The target is a STAS domain-containing protein from Planctomycetota.

Target sequence: MPLNTWSDDILIAELSDEPMFSEDMDGLLQRLEESVKSEESIPNIIVDLKSVATVNSSNLGALLKLRTTLGQNDRRILICSVSDGVWTALLATGLDRVFAFSEDVTTALAMLQLEG

Starting nanobody, numbered sequentially along the chain: QVQLVESGGGLVQAGGSLRLSCAASGRTSDIKKTGWFRQAQGKEREFVATISSSSGSTYYTNSVKGRFTISRDDATNTVYLQMNSLKPEDTAIYYCAAVAGIPRGGSPGNYYKAYWGQGTQVTVSS

The predicted pose of the binder on its target:
């Protein structure tokens, strides 16, 4: 989705189950670290979990690292389309209290555009 | 749980003005932010303006700054968009949206849903 039609940069990261989850998160984190180092524009990120049935502790750790990197650069992370199985893992780890969630990508877009 | 109804659209000549209204009903105390989006024929829906329920802070997309003003009336649960100096490129269906916190099982917060009105047509002729 083109992000330049909004006042803020927004990137939608559509994740999938392993092995793609880890590969895509590693790539995203590396790209963000390079942008921070180069003082380039950092987007807000919507993490879309519609194709993710399960998560492991490494996956949750990657999301936390993403949140930390974005927060240090005054950007937000929103997680959306969370299945009941993934929600159970978030509850079990207490991460339901750490992240902001929305029902779907459309809600997350509205949240970012309507100010965080 | 929240219902939004837009009104005030219509046909206007370039340079003219319109005022849109978005009346909210239902669990309006759950609303955190309300705003306007628009969708021109053949284009994606785009953000226009927003106002915070708590602070009253406003924010506008660049193409409407200085021409559009968003405001709210808490007594009537209504948000307004005053559109001045209208241009043909402002022609679109205008949608009101509200973001509200809702519960998700096992967690008391940080889960959100957007509610949308049906839209109101604004047409600006040259």
């Amino acid at each position: 989705m083109p992000l330049n039609t909004w006042s803020d940069d927004i990137l939608i990261a559509e994740l999938s189950d392993e092995p793609m989850f880890s590969e895509d998160m590693d790539g995203l984190l590396q790209r963000l670290e390079e942008s921070v180092k180069s003082e380039e524009s950092i987007p807000n990120i919507i993490v879309d979990l519609k194709s993710v049935a399960t998560v492991n502790s490494s996956n949750l750790g990657a999301l936390l690292k993403l949140r930390t990197t974005l927060g240090q650069n005054d950007r937000r992370i929103l997680i959306c389309s969370v299945s009941d199985g993934v929600w159970t893992a978030l509850l079990a780890t207490g991460l339901d209290r750490v992240f902001a969630f929305s029902e779907d990508v459309t809600t997350a877009l509205a949240m970012l555009q309507l100010e965080g | 749980q929240v219902q939004l109804v837009e009104s005030g659209g219509g046909l206007v000549q370039a340079g003219g003005s319109l005022r849109l209204s978005c009346a909210a009903s239902g669990r309006t105390s759950d609303i955190k932010k309300t705003g306007w989006f628009r969708q021109a024929q053949g284009k994606e829906r785009e953000f226009v303006a927003t106002i915070s329920s708590s602070s009253g802070s406003t924010y506008y997309t660049n193409s409407v700054k200085g021409r559009f003003t968003i405001s709210r009336d808490d007594a009537t649960n209504t948000v307004y968009l005053q559109m001045n100096s209208l241009k043909p490129e402002d022609t679109a269906i205008y949608y009101c949206a509200a973001v509200a916190g809702i519960p998700r099982g096992g967690s008391p917060g940080n889960y959100y849903k957007a509610y949308w009105g049906q839209g109101t047509q604004v047409t600006v002729s040259s």

All structures and binding effects described here are computed predictions, and none is an experimental measurement.

## Round 1: T58L, G106D, Y111Q, Y112F

Together, the nanobody substitutions T58L, G106D, Y111Q and Y112F are predicted to be strongly deleterious. In CDR3, Y111 lies against target W87, F101, S102 and E103, whereas glutamine keeps only F101. F112 holds the backbone hydrogen bond to target F101 but loses the one to E103. Neither L58 nor D106 makes a lasting contact. The lost ring at 111 is a plausible cause, though it is not isolated here.

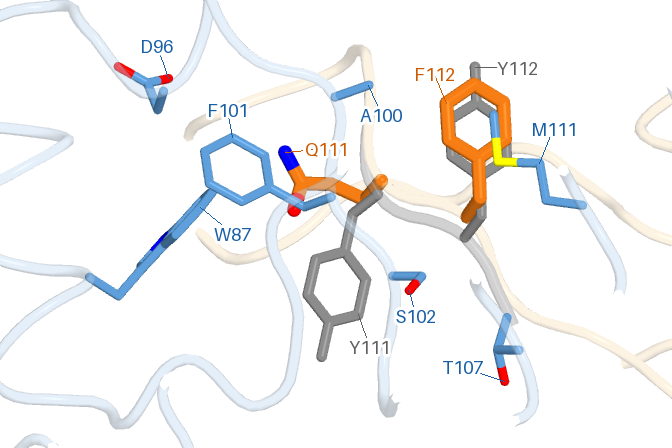
Y112F and Y111Q near target W87, F101 and M111, with old side chains gray, new ones orange and target residues blue. Only one of the repeated predictions is pictured each time, with dashes for its possible hydrogen bonds; a bond that most other predictions lack is treated as absent in the text.

## Round 2: T34N, V99T, S107I, Y111P

The variant with T34N, V99T, S107I and Y111P scores far below the parent sequence, still the starting design. It has no reliable placement on the target, so only the old contacts guide us. Threonine brings a hydroxyl to a hydrophobic contact, isoleucine cannot reproduce the S107 hydrogen bond to target D96, and proline removes the Y111 ring.

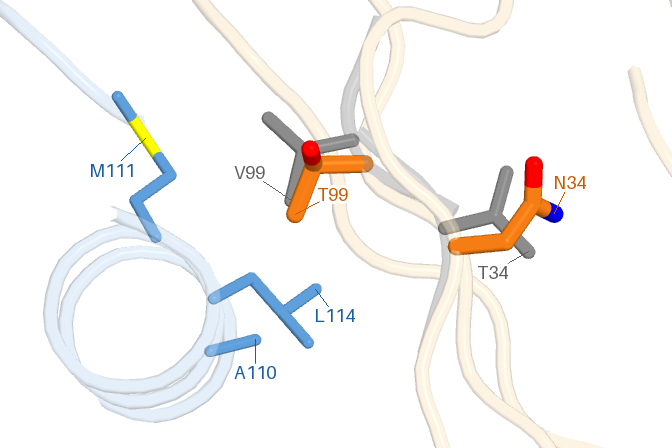
V99T and T34N beside target A110, M111 and L114.

## Round 3: V99I

With V99I alone, predicted affinity rises, and the variant becomes the parent sequence. Both side chains at this CDR3 position rest on target A110, M111 and L114. Since the partners are unchanged, the extra carbon probably fills the space against this hydrophobic helix face more completely.

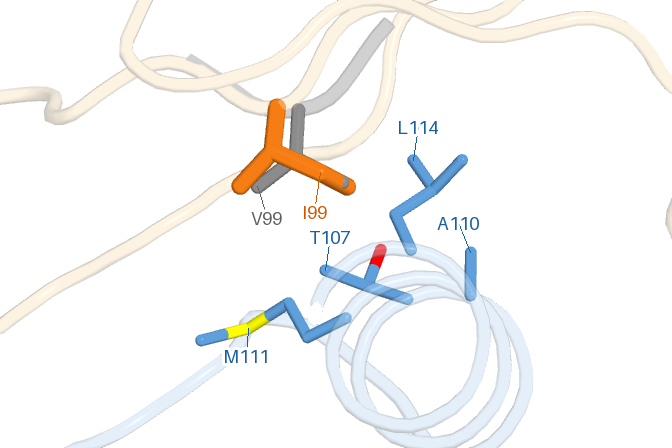
V99I against target A110, M111 and L114.

## Round 4: T50S, S107G, P108T, K113D

The combination of T50S, S107G, P108T and K113D is predicted to be beneficial, and all four are carried forward. In CDR2, S50 preserves the contacts with target L114. G107 gives up the hydrogen bond to target D96, but T108 supplies one while staying against target R97.

D113 trades a salt bridge with target E103 for a hydrogen bond to target T107, which loses its bond to the nanobody's A114 backbone. This leaves like charges close together, a cost that gains elsewhere may offset: Y111 now hydrogen-bonds to target E103, N110 bonds to the target F99 backbone, and Y59 meets target E115.

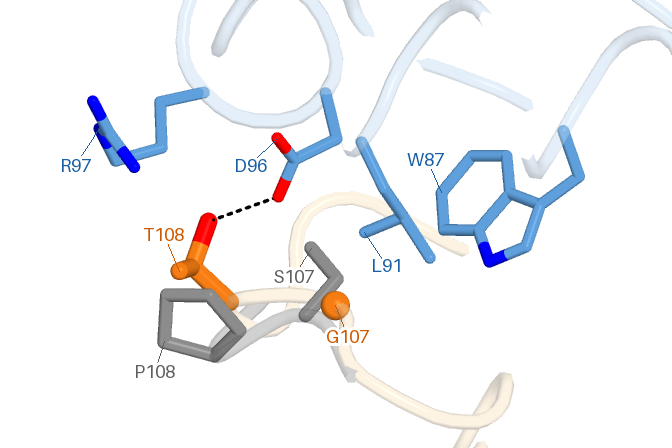
S107G and P108T near target W87, L91, D96 and R97.

## Round 5: G35Y, S50W, Y112T, D113Y

Predicted binding is much weaker with G35Y, S50W, Y112T and D113Y, and no dependable complex emerges. G35 and S50 are small residues next to target L114, so aromatic replacements may crowd it. Threonine also removes the Y112 ring from target M111.

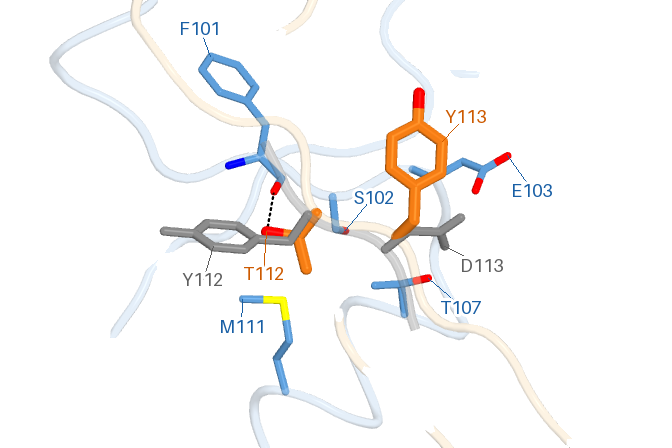
Y112T and D113Y near target F101, E103, T107 and M111.

## Round 6: G107K, N110A, Y111R, Y112I

Introducing G107K, N110A, Y111R and Y112I is expected to hurt badly. In the parent sequence, N110 hydrogen-bonds to the backbone of target D96, R97 and F99, which an alanine side chain cannot do. Both neighbouring tyrosines go too, and with the binding geometry unresolved, the damage cannot be apportioned.

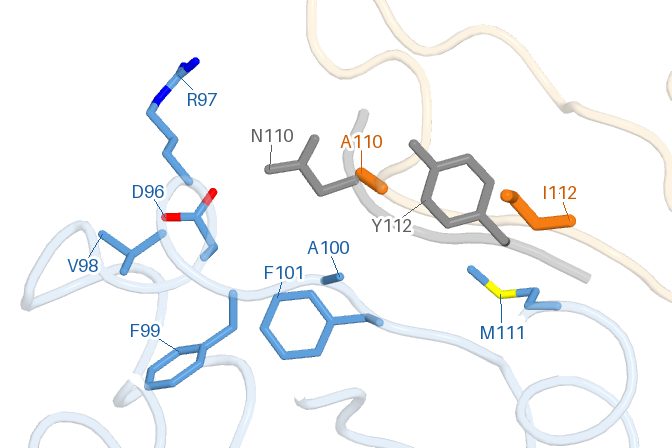
Y112I and N110A near target D96, R97, F99, F101 and M111.

## Round 7: R104V

R104V by itself makes predicted affinity fall steeply. This CDR3 arginine forms a salt bridge with target D84, hydrogen-bonds to the backbone of target V82 and S83, and lies against target W87. Valine lacks the reach, charge and donors, and the variant docks unconvincingly, suggesting that R104 is an anchor.

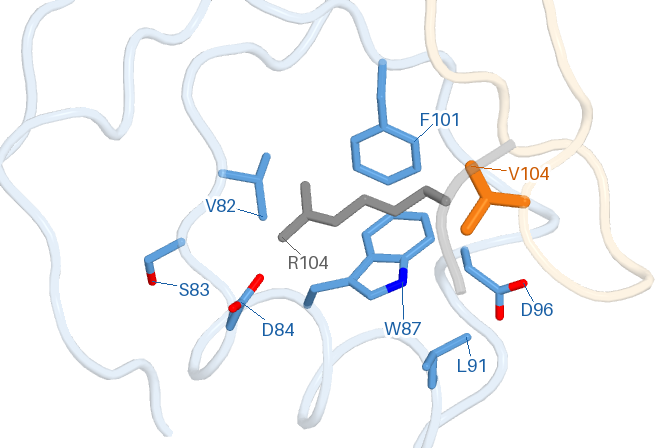
R104V, overlaid on the parent's pose, near target V82, S83, D84 and W87.

## Round 8: Y111R

On its own, Y111R scores far below the parent sequence. Tyrosine sits against target W87 and F101 and hydrogen-bonds to target E103. Arginine could in principle pair with that glutamate, yet no trustworthy pose results, so aromatic packing seems to matter more than complementary charge.

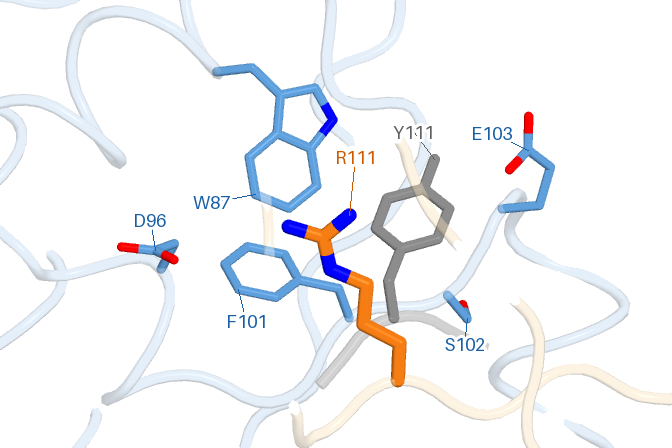
Y111R among target W87, F101 and E103.

## Round 9: G35L, S50P, N110S, Y111R

G35L, S50P, N110S and Y111R are predicted to be highly deleterious as a set. The model cannot place this variant with confidence, and Y111R alone was enough for that. Any further cost from shortening N110 or altering the residues beside target L114 is hidden.

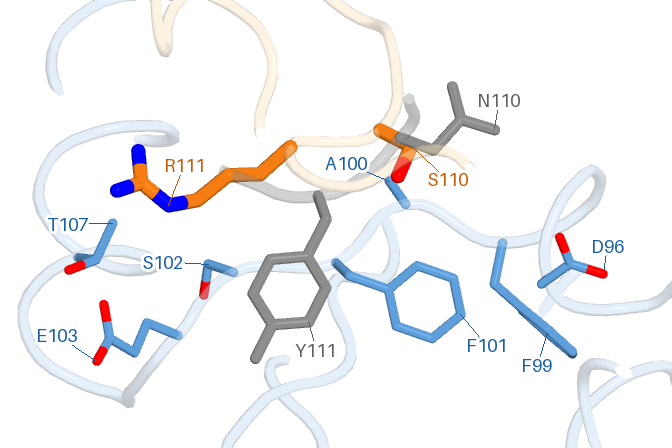
Y111R and N110S near target D96, F99, F101 and E103.

## Round 10: K33R, I99L, R104L, G106Y

Predicted affinity falls sharply with K33R, I99L, R104L and G106Y. In CDR1, R33 gains a hydrogen bond to the target L114 backbone, but L99 leaves target A110 and L114, touching M111 and E115. L104 settles on target D96 and F101 without arginine's polar bonds, and Y106 finds no stable partner. Given round 7, losing R104 probably contributes.

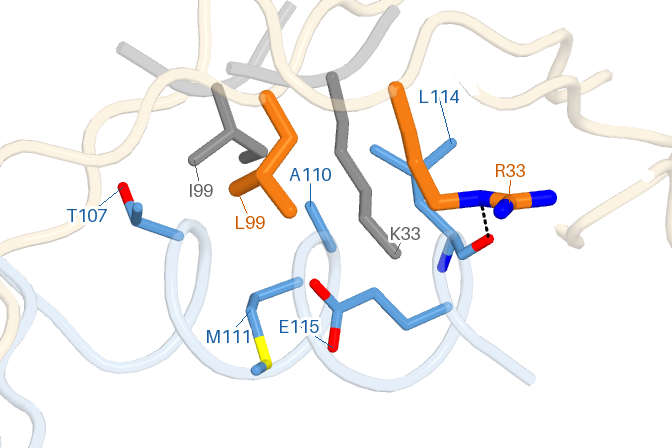
I99L and K33R beside target A110, M111, L114 and E115.

## Round 11: G35L, I102R, G105L, D113N

With G35L, I102R, G105L and D113N, predicted binding is far weaker. In the parent sequence, I102 leans on target E103 and the G105 backbone hydrogen-bonds to target W87. Replacing glycines with leucine may cause crowding or distort the loop, but the new pose is too uncertain to tell.

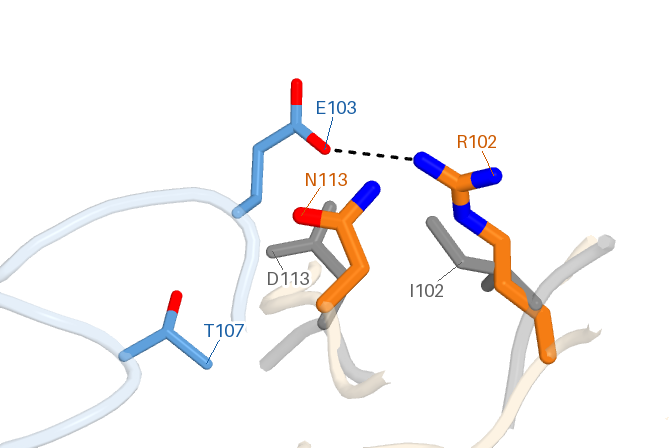
D113N and I102R near target E103 and T107.

## Round 12: S50T, A114S

The pair S50T and A114S is predicted to be roughly neutral, so the parent sequence stays. S114 hydrogen-bonds to target T107 through both backbone and side chain. Meanwhile, position 50 loses its bond to target L114, and N110 loses those to target R97 and F99. Gains and losses may simply cancel.

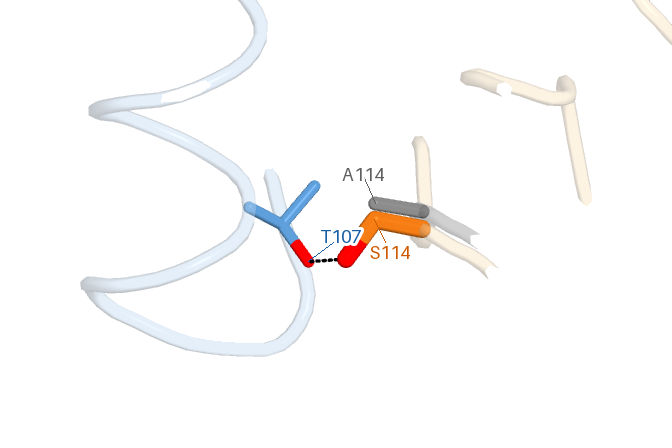
A114S beside target T107.

## Round 13: Y112L

Y112L is expected to hurt considerably. Leucine retains the backbone pairing with target F101 and E103 and still touches target M111, while neighbouring D113 loses contact with target E103. These contacts do not explain so large a drop; the ring may help to hold CDR3 in shape.

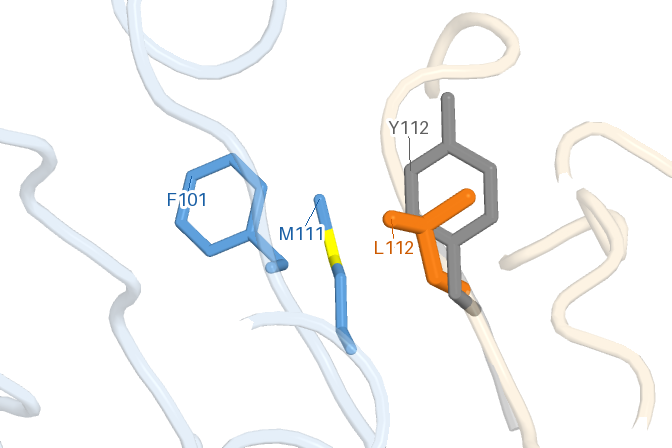
Y112L next to target F101 and M111.

## Round 14: G106L

G106L scores about level with the parent sequence and is not kept. Glycine only grazes target L91 and D96, and leucine merely brushes L91. The backbone hydrogen bond to target W87 passes from G105 to R104, so the loop appears to accommodate the bulk without profiting from it.

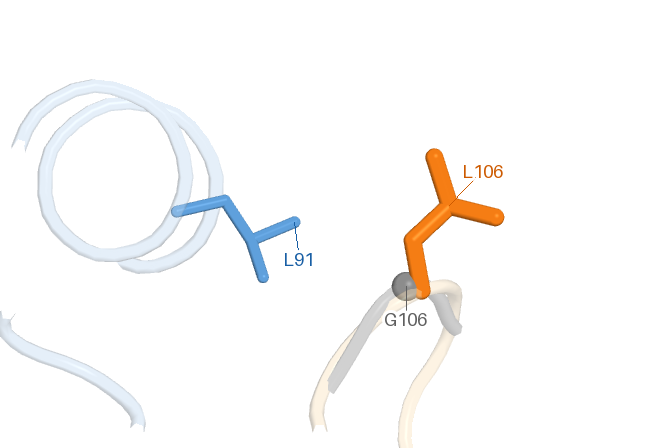
G106L near target L91.

## Round 15: Y59D, I99V, R104D, G106Q

Combining Y59D, I99V, R104D and G106Q is predicted to be severely deleterious and leaves no credible pose. On the parent's geometry, D59 would lie near target E115 and D104 near target D84, inviting repulsion at both sites. I99V also reverses the substitution favored in round 3.

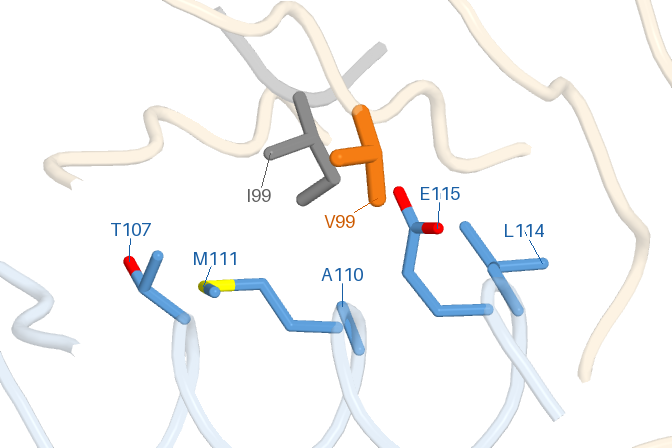
I99V against target A110, M111 and L114.

## Round 16: K33L, G101R

The variant with K33L and G101R scores above the parent sequence and replaces it. L33 keeps the contact with target L114 and adds target E115, while position 101 has no persistent contact before or after. T108 gains a backbone hydrogen bond to target D96, and N110 loses its bond to target F99. Better hydrophobic packing at 33 is plausible, but an indirect effect of R101 cannot be excluded.

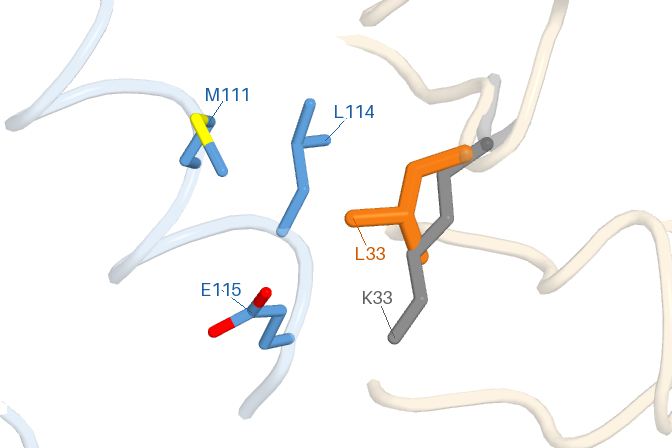
K33L beside target M111, L114 and E115.

## Round 17: Y111M

Predicted binding is much weaker with Y111M. The nanobody adopts a different pose, in which methionine touches target F101 and S102 but neither W87 nor E103. Hydrophobicity alone apparently cannot replace tyrosine's flat ring and hydroxyl.

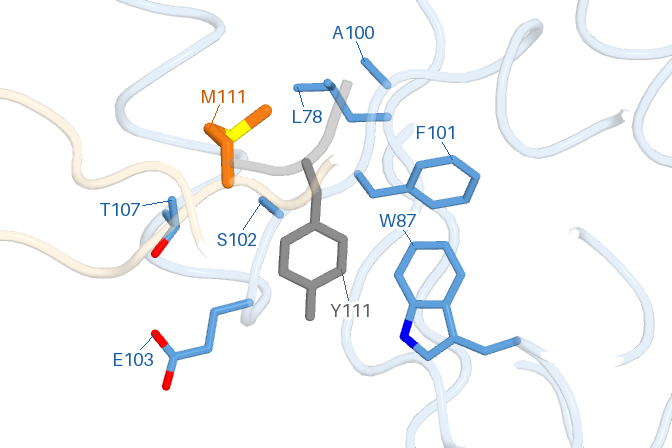
Y111M among target W87, F101, S102 and E103.

## What the predictions favor

The best design comes from round 16 and scores far above the start, carrying K33L, T50S, V99I, G101R, S107G, P108T and K113D.

Final sequence: QVQLVESGGGLVQAGGSLRLSCAASGRTSDIKLTGWFRQAQGKEREFVASISSSSGSTYYTNSVKGRFTISRDDATNTVYLQMNSLKPEDTAIYYCAAIARIPRGGGTGNYYDAYWGQGTQVTVSS

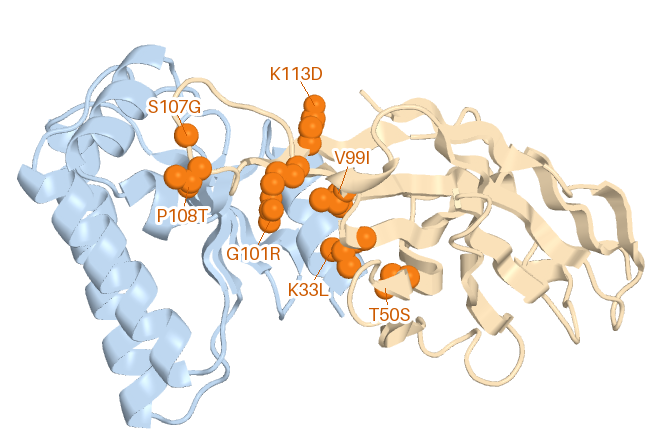
The final complex, with the target pale blue, the nanobody pale orange and side chains that differ from the start as orange spheres.

The predictions favor a hydrophobic cradle for the target helix bearing A110, M111 and L114, formed by nanobody L33, I99 and framework F37 and F47, with Y59 at the helix end. Isoleucine over valine at 99 is the only gain traced to a single substitution. Small residues at 35 and 50 look safest, although bulky ones appear only alongside other changes.

In CDR3, the predictions favor arginine at 104 to reach target D84 and the nearby backbone, tyrosine at 111 against target W87, F101 and E103, and tyrosine at 112, where the backbone pairs with the target strand. Short polar residues at 108, 110 and 113 supply further hydrogen bonds, though their separate value is untested. The changes to avoid most are replacements of R104, Y111 or Y112: every variant that alters one is predicted to bind far more weakly, even when the backbone pairing survives.